# Minibinder edits against a leucine rich repeat variant from Gammaproteobacteria

Target sequence: MIDSAEDFKTLCKNEDDTTFAHQTAPIEVWTEILNTYPHLARCVAANKNIPDEIIERLSKNNDIDIRWKIATKRKLNRTIFERLAIDSDATIRHRIVCNPKVPRNILQQLSKDPDPMVASSAIRKLDT

Starting binder: MSENEFLAELVKMADEGKSLEEIEAFAEEYFKEYGLSDRFFKERIYNFIKEIVLGPDSVEFDDD

Here is the predicted structure of the unmutated complex.
Amino acid sequence: MIDSAEDFKTLCKNEDDTTFAHQTAPIEVWTEILNTYPHLARCVAANKNIPDEIIERLSKNNDIDIRWKIATKRKLNRTIFERLAIDSDATIRHRIVCNPKVPRNILQQLSKDPDPMVASSAIRKLDT
Amino acid sequence: MSENEFLAELVKMADEGKSLEEIEAFAEEYFKEYGLSDRFFKERIYNFIKEIVLGPDSVEFDDD
């Protein structure tokens, strides 16, 4: 259990994320971390127990690597799938294609993506 | 080489039938050449390589 933003700051220094990745925290603690230590948003994104509100906030982050990490999560709601499916970065849109929980209507949208790699991957996945 | 040019080269190598190992080695050279050590960036690139070489259904997602 992470009880404060300072506890989280200490845990983020550890590159082995097995214990860190499964730590829980109240939503207020996640919010405090993102407000006070925005440079730690990557560590927050890597945690597997962040609530939907935090996932949504991070899906709007300016850092491509953070949005990509959000795209890796299976527990995305439809709104977040829709947002990431129109992300400006093709690697994020491609990650959504690969997500095993991607809604079929979003796969159909991505089969017409302007990036040929994203479109071809979506077409292949629709054929399976 | 820009990130967009780098990504395009990865796709080109995959389309040419290069192995996962060959493409990963090219990416390692890129990381070294440009001093790129960010774990999150590297994770994104390695997963992208697997996705384009092995296909969209072959890559594992971290979800518990």

Nothing here is measured: all structures and outcomes are computed predictions.

## Helix 3 and the following loop

The first edit is Arg39Lys, in binder helix 3, where arginine forms a salt bridge with target Glu15. Under this variant, interaction with the target is predicted to be favoured over the start, making it the reference. Lys39 gives up the bridge and only grazes target Asp16, so the contacts do not explain the gain.

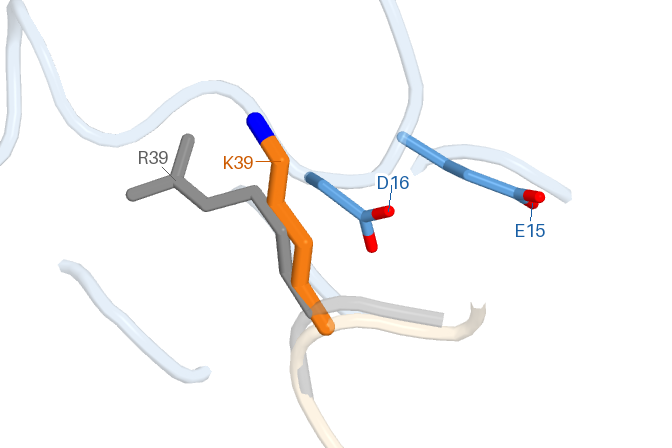
Arg39Lys near target Glu15 and Asp16, with the old side chain gray, the new one orange and target residues blue. Throughout, dashed lines are the polar contacts of just the one model drawn; the discussion ignores those that don't recur across predictions.

Pro56Ile changes a loop residue resting against target Cys98 and Lys125. This binder is expected to bind less avidly than the reference. Isoleucine keeps those partners, but binder Asp57 loses its salt bridge to Lys125. Proline's ring restricts the backbone and may help shape the loop.

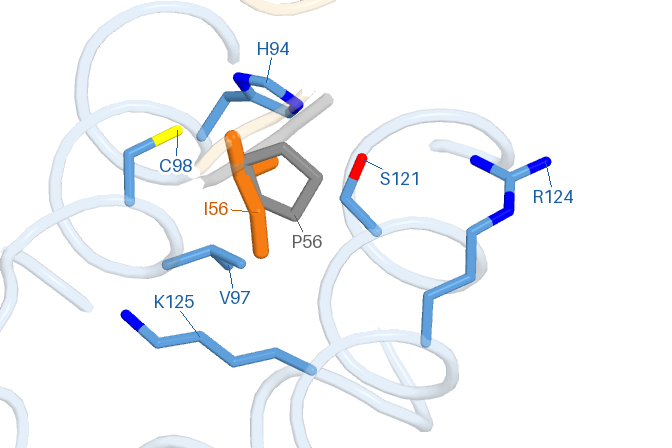
Pro56Ile near target Cys98 and Lys125.

Asp57Gln replaces the acid that pairs with target Lys125. The prediction is an affinity loss. Gln57 touches Lys125 and hydrogen-bonds to target Thr128, while binder Asp64 meets target Lys75. The neutral amide may be a poor substitute for the charge pair.

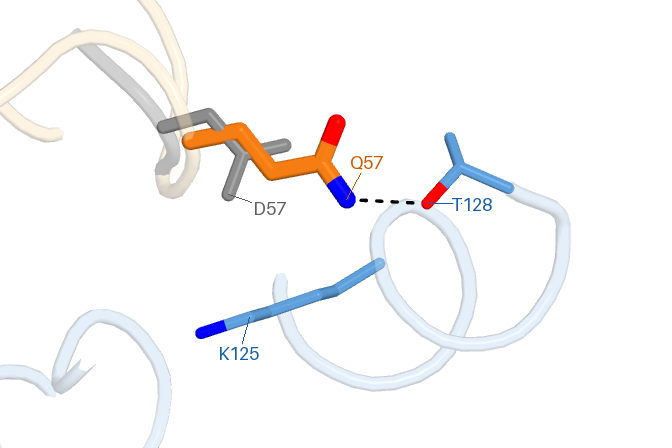
Asp57Gln with target Lys125 and Thr128.

Lys39Ser and Phe41Ala together shorten side chains that only brush target Asp16 and Asp65, respectively. This variant may well bind less tightly than the reference, by prediction. Ser39 hydrogen-bonds to Asp16 and Ala41 stays marginal. The contacts give no clear cause, and neither edit can be singled out.

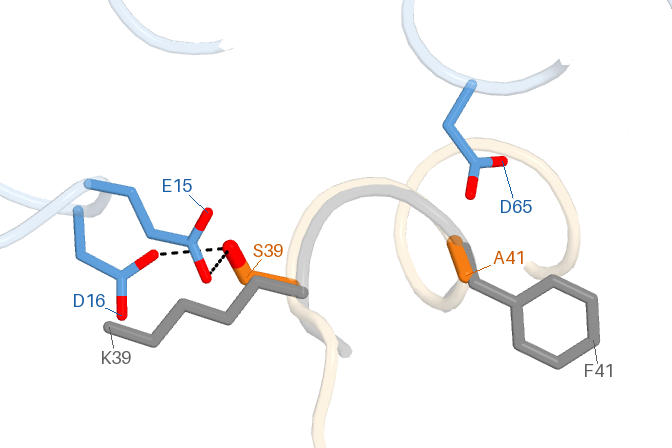
Lys39Ser and Phe41Ala near target Glu15, Asp16 and Asp65.

Phe40Trp enlarges a helix 3 ring lying against target Arg42, Asp65 and Lys69. It appears beneficial to predicted binding and joins the reference. Tryptophan also reaches target Ala45, Ala46 and Ile66, although binder Phe48 leaves target Thr91. Covering more nonpolar surface plausibly helps.

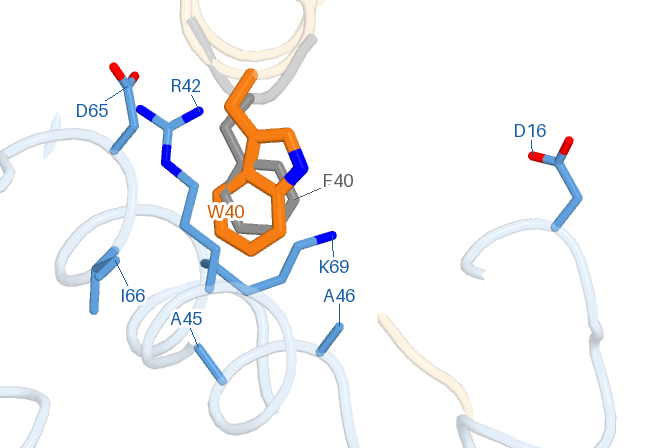
Phe40Trp among target Arg42, Ala45, Ala46, Asp65, Ile66 and Lys69.

## Helix 3 and the C-terminal tail

Trp40Met replaces that tryptophan, alongside Phe61Trp, whose original ring sits among target Thr72, Arg95, Cys98, Asn99 and Pro100. Under this variant, the modelled interaction is favoured, and both edits carry forward. Met40 retreats to target Arg42, Asp65 and Lys69, while Trp61 adds target Arg74.

Elsewhere, binder Arg44 gains a salt bridge to target Asp89, binder Asn47 hydrogen-bonds to target Arg95, and binder Phe48 returns to target Thr91. The bridge from binder Asp57 disappears. The larger ring may seat the binder better, but this variant cannot separate the edits.

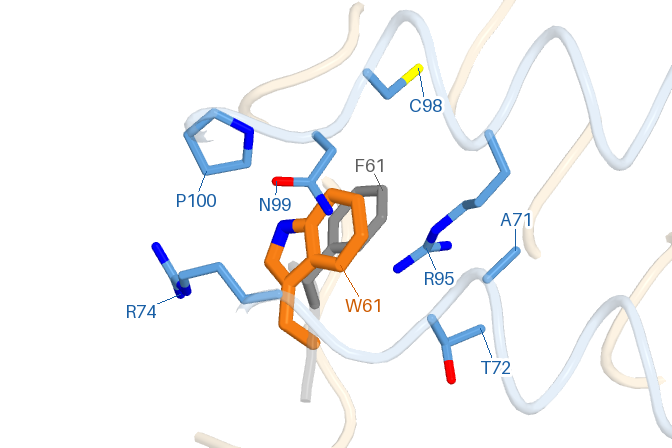
Phe61Trp among target Thr72, Arg74, Arg95, Cys98, Asn99 and Pro100.

Pro56Ile comes up again, with proline now touching only target Cys98. This binder is predicted to bind far less avidly than the reference. Isoleucine retains Cys98 and adds target Lys125, so lost contact is no explanation. Both results fit a role for proline in loop shape.

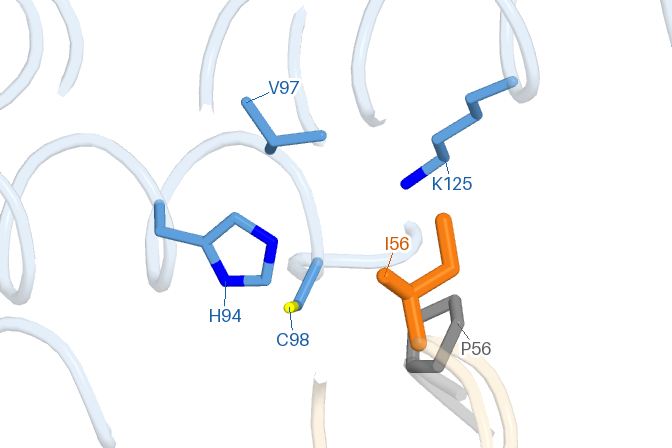
Pro56Ile beside target His94, Val97, Cys98 and Lys125.

Asp62Glu lengthens a tail acid that forms salt bridges with target Lys48, Lys69 and Lys73 and backbone hydrogen bonds with target Lys48 and Thr72. Predicted affinity falls. Glutamate keeps the backbone bonds but bridges only to Lys73, and binder Val59 and Asp63 lose contacts. The shorter acid probably fits this lysine cluster better.

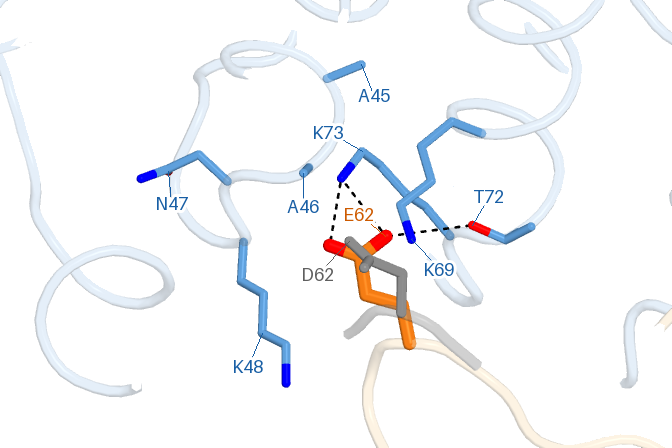
Asp62Glu with target Lys48, Lys69, Thr72 and Lys73.

Glu60Asp shortens a tail residue whose backbone hydrogen-bonds to target Arg95. Taken alone, this edit is predicted to leave the binder holding far less tightly than the reference. The backbone bond survives, but binder Arg44 loses its bridge to target Asp89 and its packing against Thr91, and binder Asn47 loses its bond to Arg95. The effect seems indirect, perhaps through tail conformation.

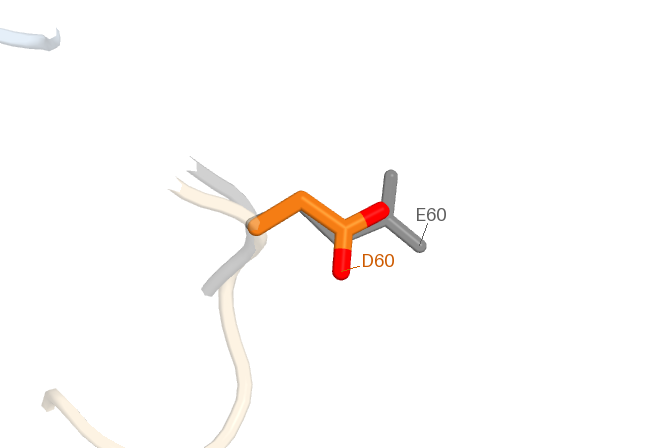
Glu60Asp, with no target residue near enough to draw.

Trp61Phe restores the smaller ring where tryptophan spans target Thr72, Arg74, Arg95 and Cys98 through Pro100. It appears strongly detrimental to modelled binding. The Arg74 contact goes, as do links from binder Asn47 and Val59 to target Arg95 and from binder Phe48 to target Thr91. With Met40 unchanged, this isolates the value of Trp61, which probably steadies the surrounding interface.

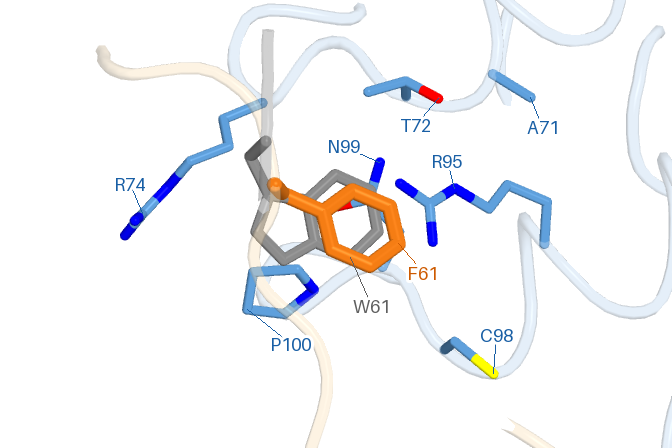
Trp61Phe among target Thr72, Arg74, Arg95, Cys98 and Pro100.

Asp38Ser accompanies the same Trp61Phe edit; binder Asp38 pairs with target Arg42 but lies near the like-charged target Asp65. Under this variant, interaction is predicted to be strongly disfavoured. Ser38 hydrogen-bonds to Arg42 and Phe61 again misses target Arg74. Binder Asp57 regains its bridge, while binder Arg44 loses target Asp89. Trp61Phe is already costly alone, so the serine's effect remains unknown.

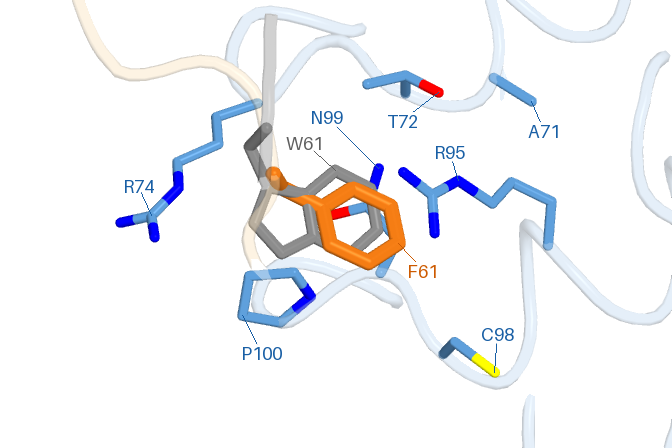
Trp61Phe near target Thr72, Arg74, Arg95 and Asn99.

Asp63Thr changes a tail residue that touches target Lys73 and Arg74 and hydrogen-bonds to the backbone of Arg74 and Lys75. This binder is expected to bind far less avidly than the reference. Thr63 finds no stable partner, and binder Asp62 loses its bond to target Lys48 and its bridge to target Lys69. The carboxylate likely pins the tail to this basic loop.

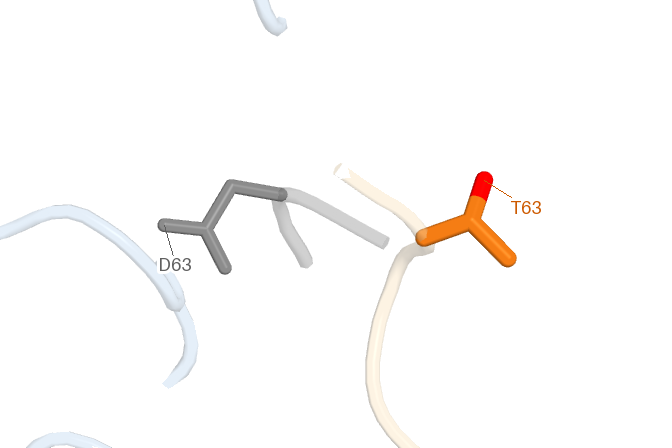
Asp63Thr, with the old binder overlaid on the new pose and no target residue close enough to draw.

## Along helices 1 and 3

Phe48Tyr adds a hydroxyl to a helix 3 ring contacting target Thr91, His94 and Met117. The prediction is an affinity gain, and this variant becomes the reference. Tyr48 keeps Thr91 and His94 but leaves Met117. A more polar ring may suit those neighbours, though no new hydrogen bond accounts for the gain.

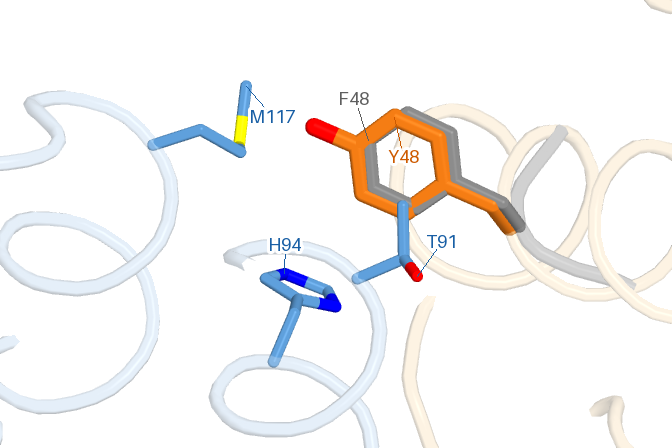
Phe48Tyr with target Thr91, His94 and Met117.

Lys39Arg restores arginine where lysine now just skims target Glu15. On its own, this variant may well bind about as tightly as the reference, by prediction, so lysine stays. Arg39 touches target Asp16 and hydrogen-bonds to its backbone. Lysine's earlier advantage seems to depend on the rest of the design.

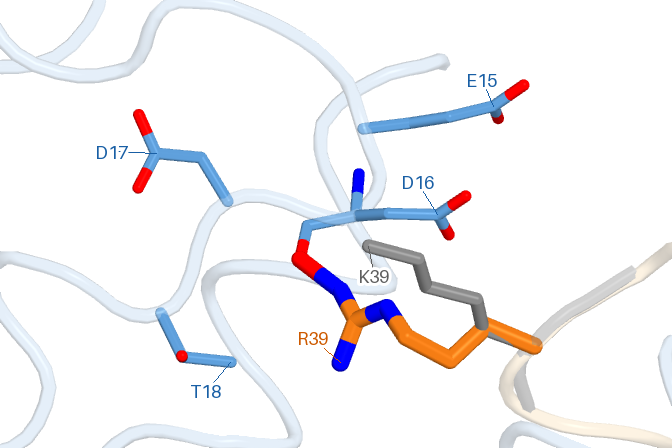
Lys39Arg near target Glu15, Asp16, Asp17 and Thr18.

Asp15Glu and Arg44Ser come together. Binder Asp15, in helix 1, grazes target Met117. Binder Arg44 lies against target Ile64, Trp68 and Thr91, hydrogen-bonds to Thr91, and forms salt bridges with target Asp65 and Asp89. The pair appears severely detrimental to predicted binding. The variant cannot be placed reliably on the target, so its contacts are unknown. Losing arginine's reach and charge is the likelier cause, but is not tested separately.

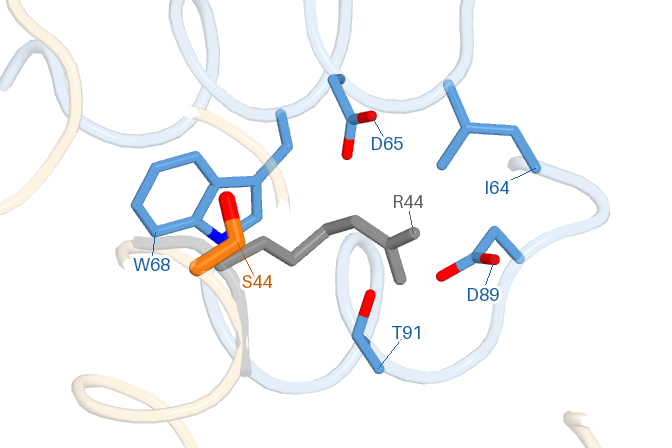
Arg44Ser, overlaid on the earlier design's pose, with target Ile64, Asp65, Trp68, Asp89 and Thr91.

Phe41Tyr and Asn47Pro both alter helix 3, where Phe41 brushes target Asp65 and Asn47 touches target Trp68 and hydrogen-bonds to target Arg95. Under this variant, the computed interaction is strongly disfavoured. Tyr41 remains marginal, and Pro47 keeps only Trp68. Binder Glu43 loses target Trp68 and Lys69. Proline may distort the helix, although the edits are not separated.

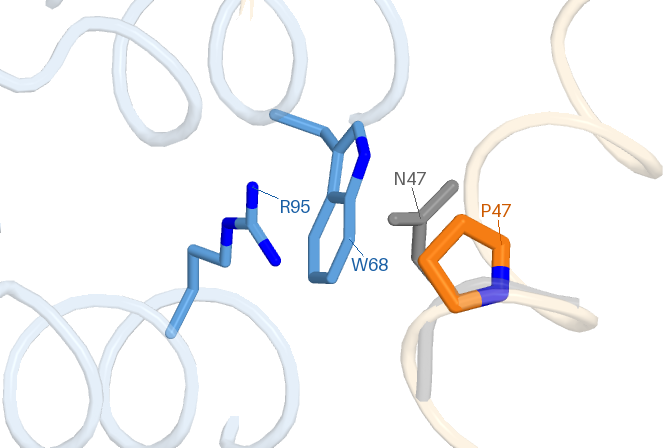
Asn47Pro with target Trp68 and Arg95.

Glu51Trp replaces a helix 3 acid that forms a salt bridge with target Arg95, hydrogen-bonds to target His94 and touches target Cys98. This binder is expected to bind far less avidly than the reference. Trp51 keeps His94 and reaches target Met117 but abandons Arg95 and Cys98. Binder Leu7 loses target Thr91, and binder Tyr48 loses His94. Lost charge pairing and added bulk probably both contribute.

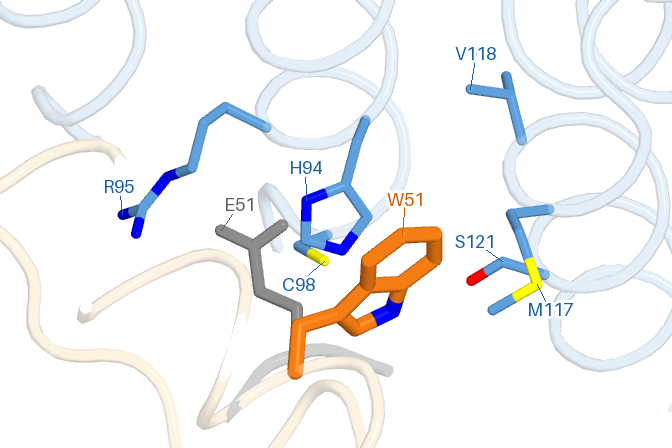
Glu51Trp among target His94, Arg95, Cys98 and Met117.

## The whole interface

The best design carries Arg39Lys, Phe40Met, Phe48Tyr and Phe61Trp. It is predicted to bind far better than the start, with a confidently modelled interface.

Final binder: MSENEFLAELVKMADEGKSLEEIEAFAEEYFKEYGLSDKMFKERIYNYIKEIVLGPDSVEWDDD

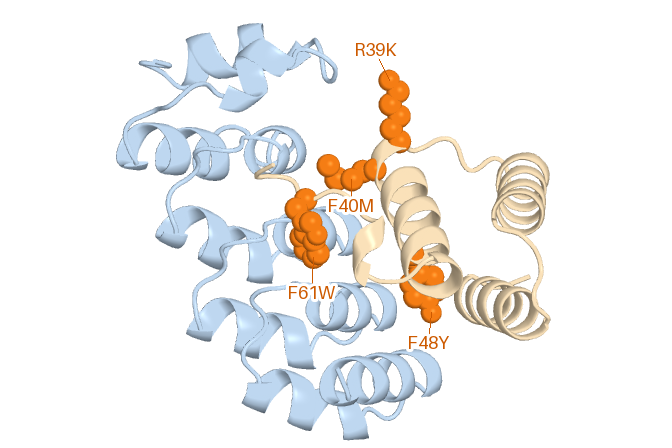
The final complex, with the target pale blue, the binder pale orange and side chains that differ from the start as orange spheres.

The predictions favour an interface carried by binder helix 3 and an acidic tail. In the helix, they favour Glu51 against target Arg95 and His94, and Tyr48 beside target Thr91 and His94. Binder Arg44, between target Asp65 and Asp89, and binder Asn47, bonded to target Arg95, also look worth keeping, though each is changed only within a pair. Binder position 40 accommodates a sizeable nonpolar side chain, while position 39 takes either lysine or arginine in the final design.

In the binder's loop and tail, the predictions favour Pro56, Glu60, a large tryptophan ring at 61, and short aspartates at 62 and 63 facing the target's lysines and Arg74. They argue against bulk in place of Glu51, a smaller ring at 61, neutralising Asp63 and probably proline within helix 3. Even swapping aspartate and glutamate is unfavourable at 60 and 62, so side-chain length seems to matter here as well as charge.